# Substitutions in an antibody Fv against Pdzd8

The target is PDZ domain-containing protein 8 (Pdzd8) from Drosophila melanogaster.

Target sequence: HQESLRRASALVSLNFVMQFLFHEFKNSNRVRKWFYRKLSIELDELISKTTTGKLLDKLTIKELELGDQFPDVKSLSVHNVELDKDEQRIENLDLLLDINYVGNFTTSIDADMVLGKKGSITLRVKQLSGMARLQFTRKPYTHWSISFLGDPELILDIESKYQGRQMQSNITNLISNQIRKAVRRKHTLPNYKLRYKP

Starting Fv, with heavy (HC) and light (LC) chains each numbered sequentially: VH: QVQLVQSGAEVKKPGASVKVSCKASGGTFSNYAIHWVRQAPGQGLEWIGYIIPFFGLTNYNQKFKNRVTMTRDTSTSTAYMELSRLRSEDTAVYYCARGSYTSSGWEYFDYWGQGTTLTVSS VL: DIQMTQSPSSLSASVGDRVTITCKASQSVSYSGTSYMNWYQQKPGKAPKLLIYAASSLQSGVPSRFSGSGSGTDFTLTISPVQAEDFATYYCQQSYSDPYTFGAGTKLELK

The predicted pose of the binder on its target:
Amino acid sequence: HQESLRRASALVSLNFVMQFLFHEFKNSNRVRKWFYRKLSIELDELISKTTTGKLLDKLTIKELELGDQFPDVKSLSVHNVELDKDEQRIENLDLLLDINYVGNFTTSIDADMVLGKKGSITLRVKQLSGMARLQFTRKPYTHWSISFLGDPELILDIESKYQGRQMQSNITNLISNQIRKAVRRKHTLPNYKLRYKP
Amino acid sequence: QVQLVQSGAEVKKPGASVKVSCKASGGTFSNYAIHWVRQAPGQGLEWIGYIIPFFGLTNYNQKFKNRVTMTRDTSTSTAYMELSRLRSEDTAVYYCARGSYTSSGWEYFDYWGQGTTLTVSS
Amino acid sequence: DIQMTQSPSSLSASVGDRVTITCKASQSVSYSGTSYMNWYQQKPGKAPKLLIYAASSLQSGVPSRFSGSGSGTDFTLTISPVQAEDFATYYCQQSYSDPYTFGAGTKLELK
Repeated sequence: HQESLRRASALVSLNFVMQFLFHEFKNSNRVRKWFYRKLSIELDELISKTTTGKLLDKLTIKELELGDQFPDVKSLSVHNVELDKDEQRIENLDLLLDINYVGNFTTSIDADMVLGKKGSITLRVKQLSGMARLQFTRKPYTHWSISFLGDPELILDIESKYQGRQMQSNITNLISNQIRKAVRRKHTLPNYKLRYKP
Repeated sequence: QVQLVQSGAEVKKPGASVKVSCKASGGTFSNYAIHWVRQAPGQGLEWIGYIIPFFGLTNYNQKFKNRVTMTRDTSTSTAYMELSRLRSEDTAVYYCARGSYTSSGWEYFDYWGQGTTLTVSS
Repeated sequence: DIQMTQSPSSLSASVGDRVTITCKASQSVSYSGTSYMNWYQQKPGKAPKLLIYAASSLQSGVPSRFSGSGSGTDFTLTISPVQAEDFATYYCQQSYSDPYTFGAGTKLELK
């Protein structure tokens, strides 16, 4: 009972620190360039690696706003730790986080399509919640990865235009569904091993 | 009100190709996905894929990815599905269906064509 | 792929009966309280007709004697009371994950 109160206090402190750091650095050029670069890589992969991307000449990020809140961490636990035998360095680290995000991350993307057609999408993330796995590993190379253990709760506000006119709700709904499916495929197991050990 | 009218029955030999049409009337064509679903004799329903006429975007069931091509002609409100390298197992009724979506991302098929019977026999 | 298992494969009923058809998905087809499960009716020689979408929402023009329920992996379609025009085959269908898949169907026959 006392221990659960101490853990709750530690999480409040962690979330306060993370929110403080977020607000101090969200407008820095380095942080904004980092997010811009990551989103640009994802958009370039969409064009180069999908049949759908063959209909797109160019995607341009017109707006990238990180929002007004950092994700709230409702729980954090260490799932797995592996050490290098000789050097006592962390070789693998698995963290489980229960997160709730309501920070209104916003991006606007313009699409130049084949035959000179133009489109745009403005996407706002109103909620992203779920249990996530944050993994550090040195094999095959040093990197971090993040994935959701199940389908996250994802609420999006989407506006879309084609040739300067707002698209009808049917197309906007289809785009929203495709984004939810992409999140499930790219950022939700089973593409990461731990989800499927029945 | 909304109607999907498909092309007539086809008889083909193994190895040939077939192209089925689906003409929409009585509603908006370009804003709805057109799905294709088949039903072998005495069997259930199998989803083949869809095209979004507004963008010309397609998404195919991996089972058919190398053999199916979906196209559309927005000026005539017509979607097409072409299936190549036909086999006897492709004998089925092929339906087109309009996909509708809600703001929550639901997909359901609210209007269906009458079906096109394809027979593949040597 | 998500496997959809319907039961029974067929059943006999009289006009006025209450019938229940079940559909079980091999994995959850629900997300954020929303179930991506649809039900269709198909009569011989005809295209399927949408009855229920989102597990429980009745399509326009479908009589209120049809109802759907369930979430996660387990879903039911209920017809009460059965009418003469309801003798047909019924299919469940998930739109949660590609490829979209249908159950094998349940044939409702006049006893």

All structures and binding effects here are computed, not measured, and may be mistaken.

## LC S30R

Put simply, LC S30R leaves predicted binding as poor as before. Neither the starting Fv nor this CDR-L1 variant docks convincingly, so there are no contacts to interpret. The start remains the current lead.

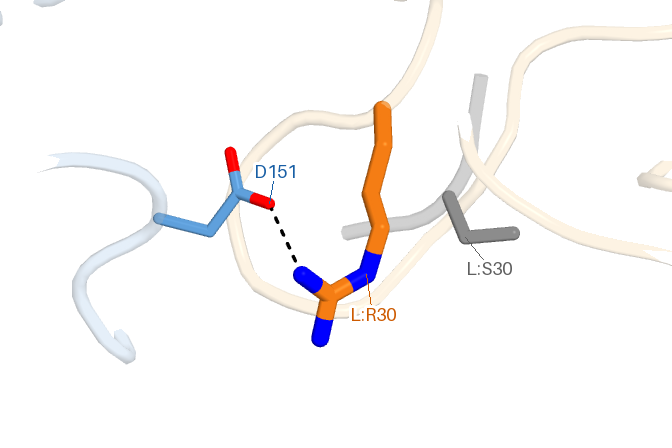
LC S30R near target Asp151, with the old side chain gray, the new one orange and the target blue. Each close-up shows one of several predicted models, with close polar atoms joined by dashes; the description keeps to bonds found in a majority of the models.

## HC L57F and LC T34D

HC L57F with LC T34D probably makes no difference to modelled binding. With a ring added in CDR-H2 and a charge in CDR-L1, the Fv still has no reliable placement, and neither substitution is kept.

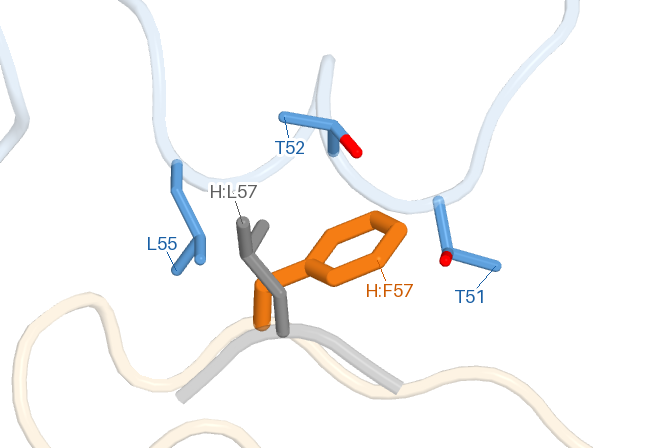
HC L57F with target Thr51, Thr52 and Leu55.

## HC F54M/L57F and LC S97D

Against the current lead, HC F54M/L57F with LC S97D is predicted to give a far better binder. A defined complex now appears. In CDR-H2, HC Met54 lies against target Tyr162 and HC Phe57 against target Thr52 and Leu55, while LC Asp97 in CDR-L3 forms a salt bridge with target Arg185.

Hydrophobic packing from one chain and charge pairing from the other plausibly fix the orientation. HC L57F did not suffice in the previous design, but the individual contributions cannot be separated. This design becomes the current lead.

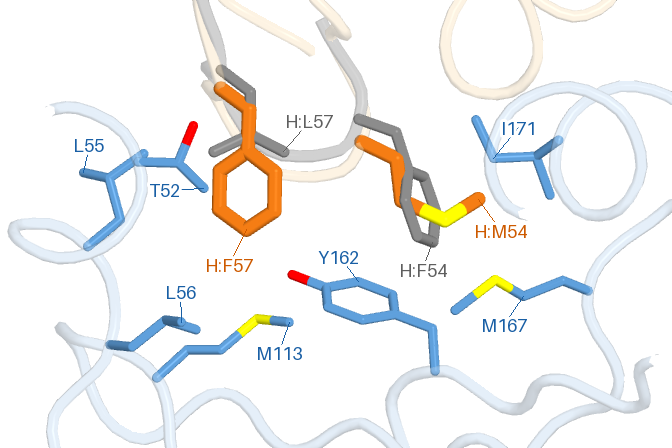
HC F54M/L57F among target Thr52, Leu55, Tyr162 and their neighbours.

## HC G99S

HC G99S makes the Fv stick far less tightly in the prediction. HC Gly99, in CDR-H3, only grazes target Asn170, yet with serine the model no longer places the Fv reliably. The loop may not accommodate a hydroxyl-bearing side chain here, although the contacts alone do not explain the loss. Glycine stays.

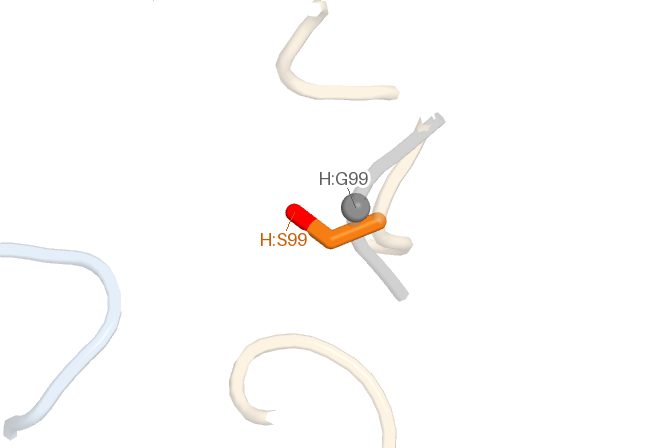
HC G99S, with the old binder superimposed on the new pose.

## HC F55W/T58P and LC Y31F

HC F55W/T58P with LC Y31F probably has little effect on computed binding. HC Trp55 keeps the phenylalanine's contacts with target Met113, Tyr162, Met167 and Ile171 and adds Ile175. HC Pro58 makes a backbone hydrogen bond to target Thr52, which the threonine only brushed.

In CDR-L1, LC Phe31 gives up the tyrosine's hydrogen bonds to the backbone of target Pro152 and Leu154, and rests against those residues and Arg184. Gains and losses may cancel, and the current lead stands.

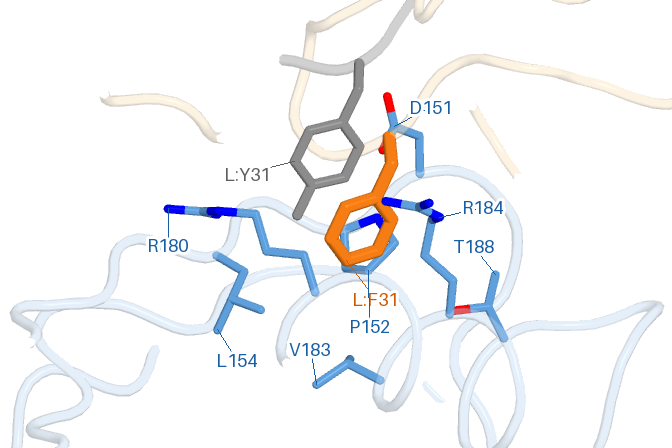
LC Y31F with target Pro152, Leu154, Arg184 and nearby residues.

## HC T58A/W106Y and LC T34D

HC T58A/W106Y with LC T34D is predicted to leave the binder essentially unchanged. HC Ala58 stays marginal, skimming target Thr51, and the other two positions make no lasting contact before or after. Some extra packing appears elsewhere, but nothing is carried forward.

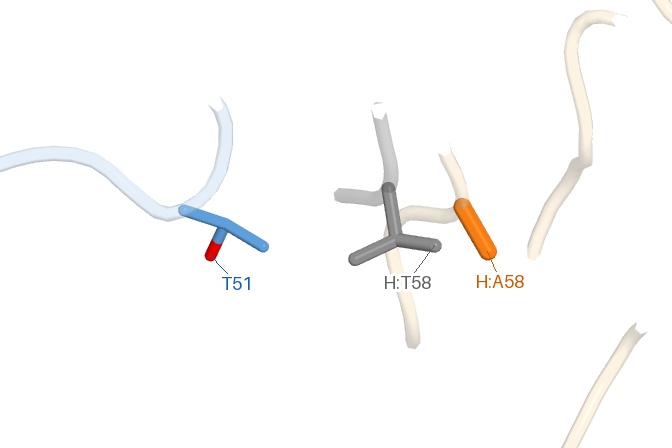
HC T58A beside target Thr51.

## HC A33V and LC S30R/Y31F

Put simply, HC A33V with LC S30R/Y31F makes the modelled Fv stick far more tightly. In CDR-H1, HC Val33 packs against target Leu174, which alanine scarcely reached. LC Arg30 forms a salt bridge with target Asp151, where serine had no stable partner. LC Phe31 again loses the tyrosine's hydrogen bonds, settling among target Pro152, Leu154, Arg180, Val183 and Arg184. CDR-H3 also gains backbone hydrogen bonds to target Asn177 and Arg180, though LC Tyr96 loses its bond to target Asp151.

Better filling and charge pairing are the likely reasons. Both LC substitutions appeared earlier without benefit, but in different contexts, so the valine cannot take sole credit. All three enter the current lead.

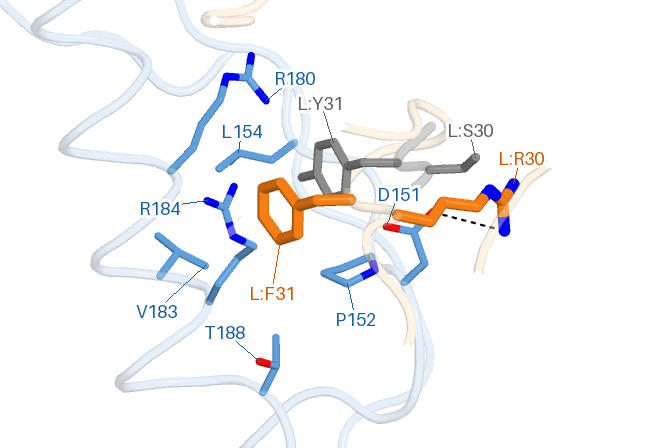
LC S30R/Y31F with target residues including Asp151, Pro152, Leu154 and Arg184.

## HC N31S/T58P/G99A

HC N31S/T58P/G99A probably leaves predicted affinity about where it was. HC Ser31 in CDR-H1 reproduces the asparagine's contacts with target Gln168 and Asn170, and HC Pro58 again bonds to target Thr52. HC Ala99 makes a backbone hydrogen bond to target Asn170, so in this setting glycine is not essential. A new salt bridge from HC Glu107 to target Lys181 comes alongside lost packing elsewhere, and the design is set aside.

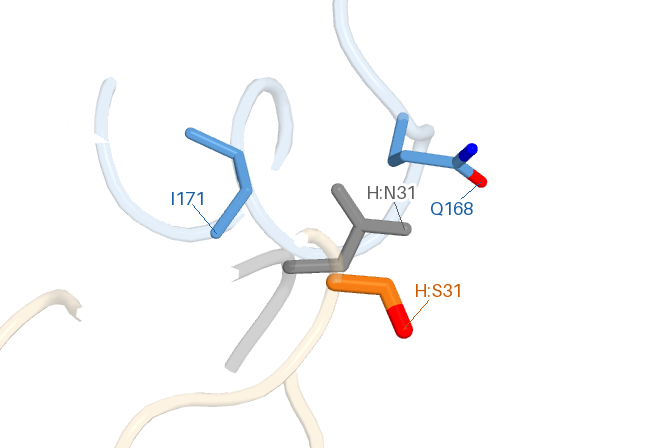
HC N31S with target Gln168 and Ile171.

## HC T58P/T102D

Against the current lead, HC T58P/T102D is expected to bind about equally well. The backbone bond from HC Pro58 to target Thr52 returns, again without evident benefit. In CDR-H3, HC Asp102 holds target Asn173 through its backbone just as threonine did, which may be why the side chain matters little. Neither is kept.

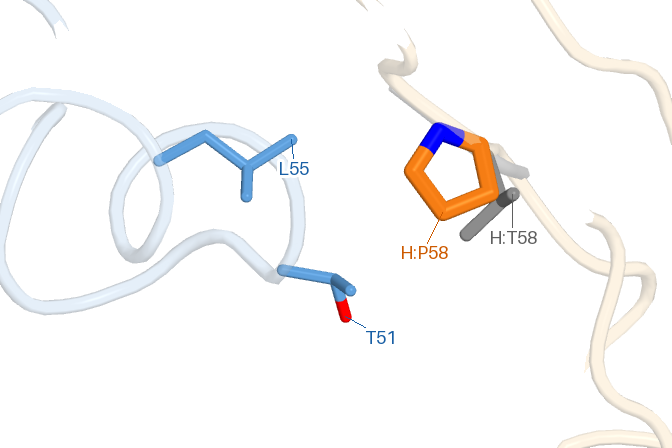
HC T58P with target Thr51 and Leu55.

## HC K65E and LC S57N

With HC K65E and LC S57N, the Fv is predicted to stick much as before. Neither original residue holds the target. HC Glu65, in the framework, just reaches target Thr51, while LC Asn57 in CDR-L2 stays unengaged. Both seem too peripheral to matter much, and the current lead is retained.

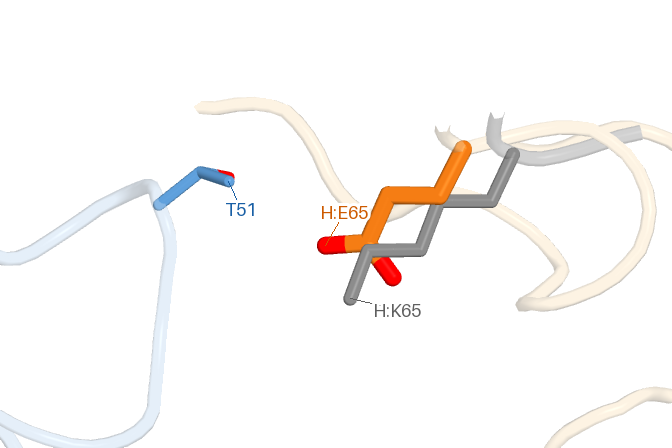
HC K65E near target Thr51.

## HC N31S/M54I/F55W

HC N31S/M54I/F55W probably makes no real difference to modelled binding. HC Ser31 preserves the old contacts. HC Ile54 keeps target Tyr162 but loses the methionine's contact with Ile171, while HC Trp55 extends to target Ile175. This patch appears to accept different hydrophobic shapes without rewarding the exchange, so the current lead stays.

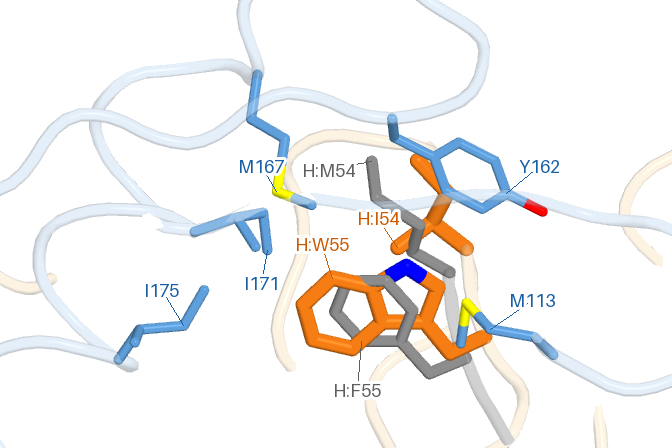
HC M54I/F55W against target Met113, Tyr162, Met167, Ile171 and Ile175.

## HC G27Y/F55W

HC G27Y/F55W is predicted to leave the binder level with the current lead. HC Tyr27 in CDR-H1, like the glycine, finds no consistent partner. HC Trp55 covers the same target residues as phenylalanine, suggesting that the smaller ring is enough. Both substitutions are dropped.

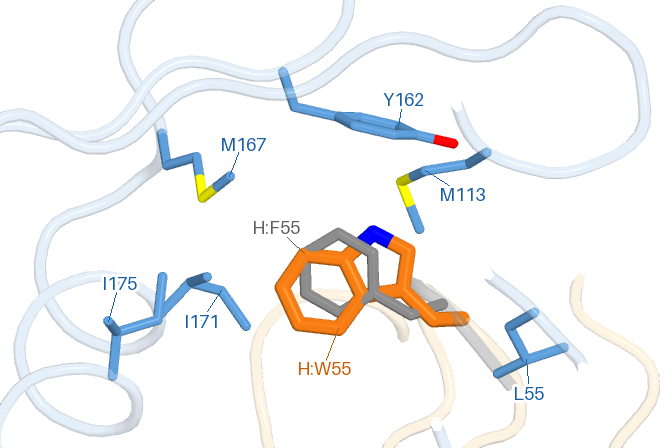
HC F55W with target Met113, Tyr162, Met167, Ile171 and surrounding residues.

## HC N31S/W106Y and LC S57N

Put simply, HC N31S/W106Y with LC S57N makes predicted binding slightly tighter. HC Ser31 now hydrogen-bonds to target Gln168, where asparagine only packed, and keeps the backbone bond to target Asn170. The other two positions remain off the interface. Elsewhere, LC Tyr36 gains packing against target Arg184, and CDR-H3 loses some backbone bonds.

The serine's new bond may help, but each substitution has also appeared in a neutral design, so the source of this small gain is uncertain. The design becomes the current lead.

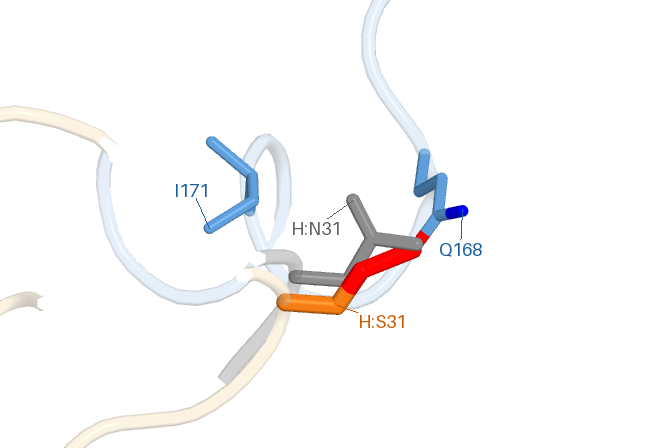
HC N31S alongside target Gln168 and Ile171.

## HC Y101L/G105S

HC Y101L/G105S probably impairs binding, according to the model. In CDR-H3, HC Leu101 keeps the tyrosine's packing against target Asn173, Leu174 and Asn177. HC Ser105 trades the glycine's backbone bond to target Asn177 for bonds to Asn173 and Ser176.

The local contacts do not explain the decline. However, HC Tyr32, HC Val33 and LC Phe31 lose packing against target Asn170, Leu174 and Val183, respectively, so the altered loop may shift how the Fv sits. Neither substitution is kept.

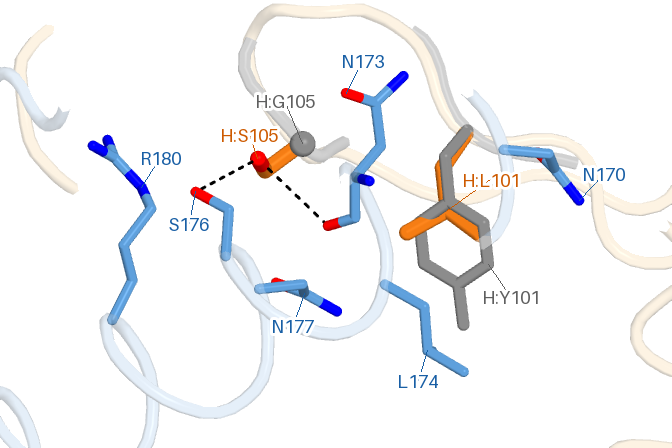
HC Y101L/G105S along target Asn170, Asn173, Leu174, Ser176, Asn177 and Arg180.

## The resulting Fv and what the predictions favor

The best design carries HC N31S/A33V/F54M/L57F/W106Y and LC S30R/Y31F/S57N/S97D. It is predicted to bind far better than the start, with moderate confidence in the interface.

Final sequence: VH: QVQLVQSGAEVKKPGASVKVSCKASGGTFSSYVIHWVRQAPGQGLEWIGYIIPMFGFTNYNQKFKNRVTMTRDTSTSTAYMELSRLRSEDTAVYYCARGSYTSSGYEYFDYWGQGTTLTVSS VL: DIQMTQSPSSLSASVGDRVTITCKASQSVRFSGTSYMNWYQQKPGKAPKLLIYAASNLQSGVPSRFSGSGSGTDFTLTISPVQAEDFATYYCQQSYDDPYTFGAGTKLELK

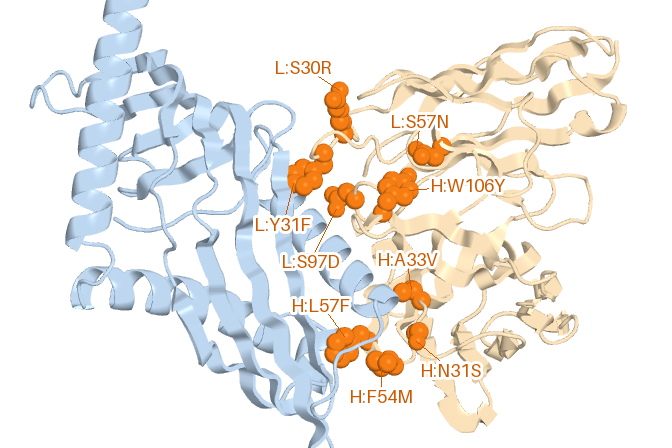
The whole final complex, with the target pale blue, the binder pale orange and side chains that differ from the start as orange spheres.

On the heavy chain, the predictions favor hydrophobic side chains: HC Met54 and Phe55 at the patch around target Ile171, HC Phe57 against target Thr52 and Leu55, and HC Val33 against target Leu174. A small polar residue suits HC position 31, beside target Gln168. CDR-H3 follows the target helix from Asn170 to Asn177, using backbone hydrogen bonds and packing by HC Tyr101.

On the light chain, they favor complementary charges around an aromatic contact. LC Arg30 pairs with target Asp151, LC Asp97 and Asp98 face the basic patch of target Lys181 and Arg185, and LC Phe31 sits among target Pro152, Leu154 and Arg184.

They argue against serine at HC position 99 and against the HC Y101L/G105S pair, so CDR-H3 deserves caution where it meets the helix. Designs with tryptophan at HC position 55, proline at HC position 58 or extra peripheral acids show no predicted gain, even when they add contacts.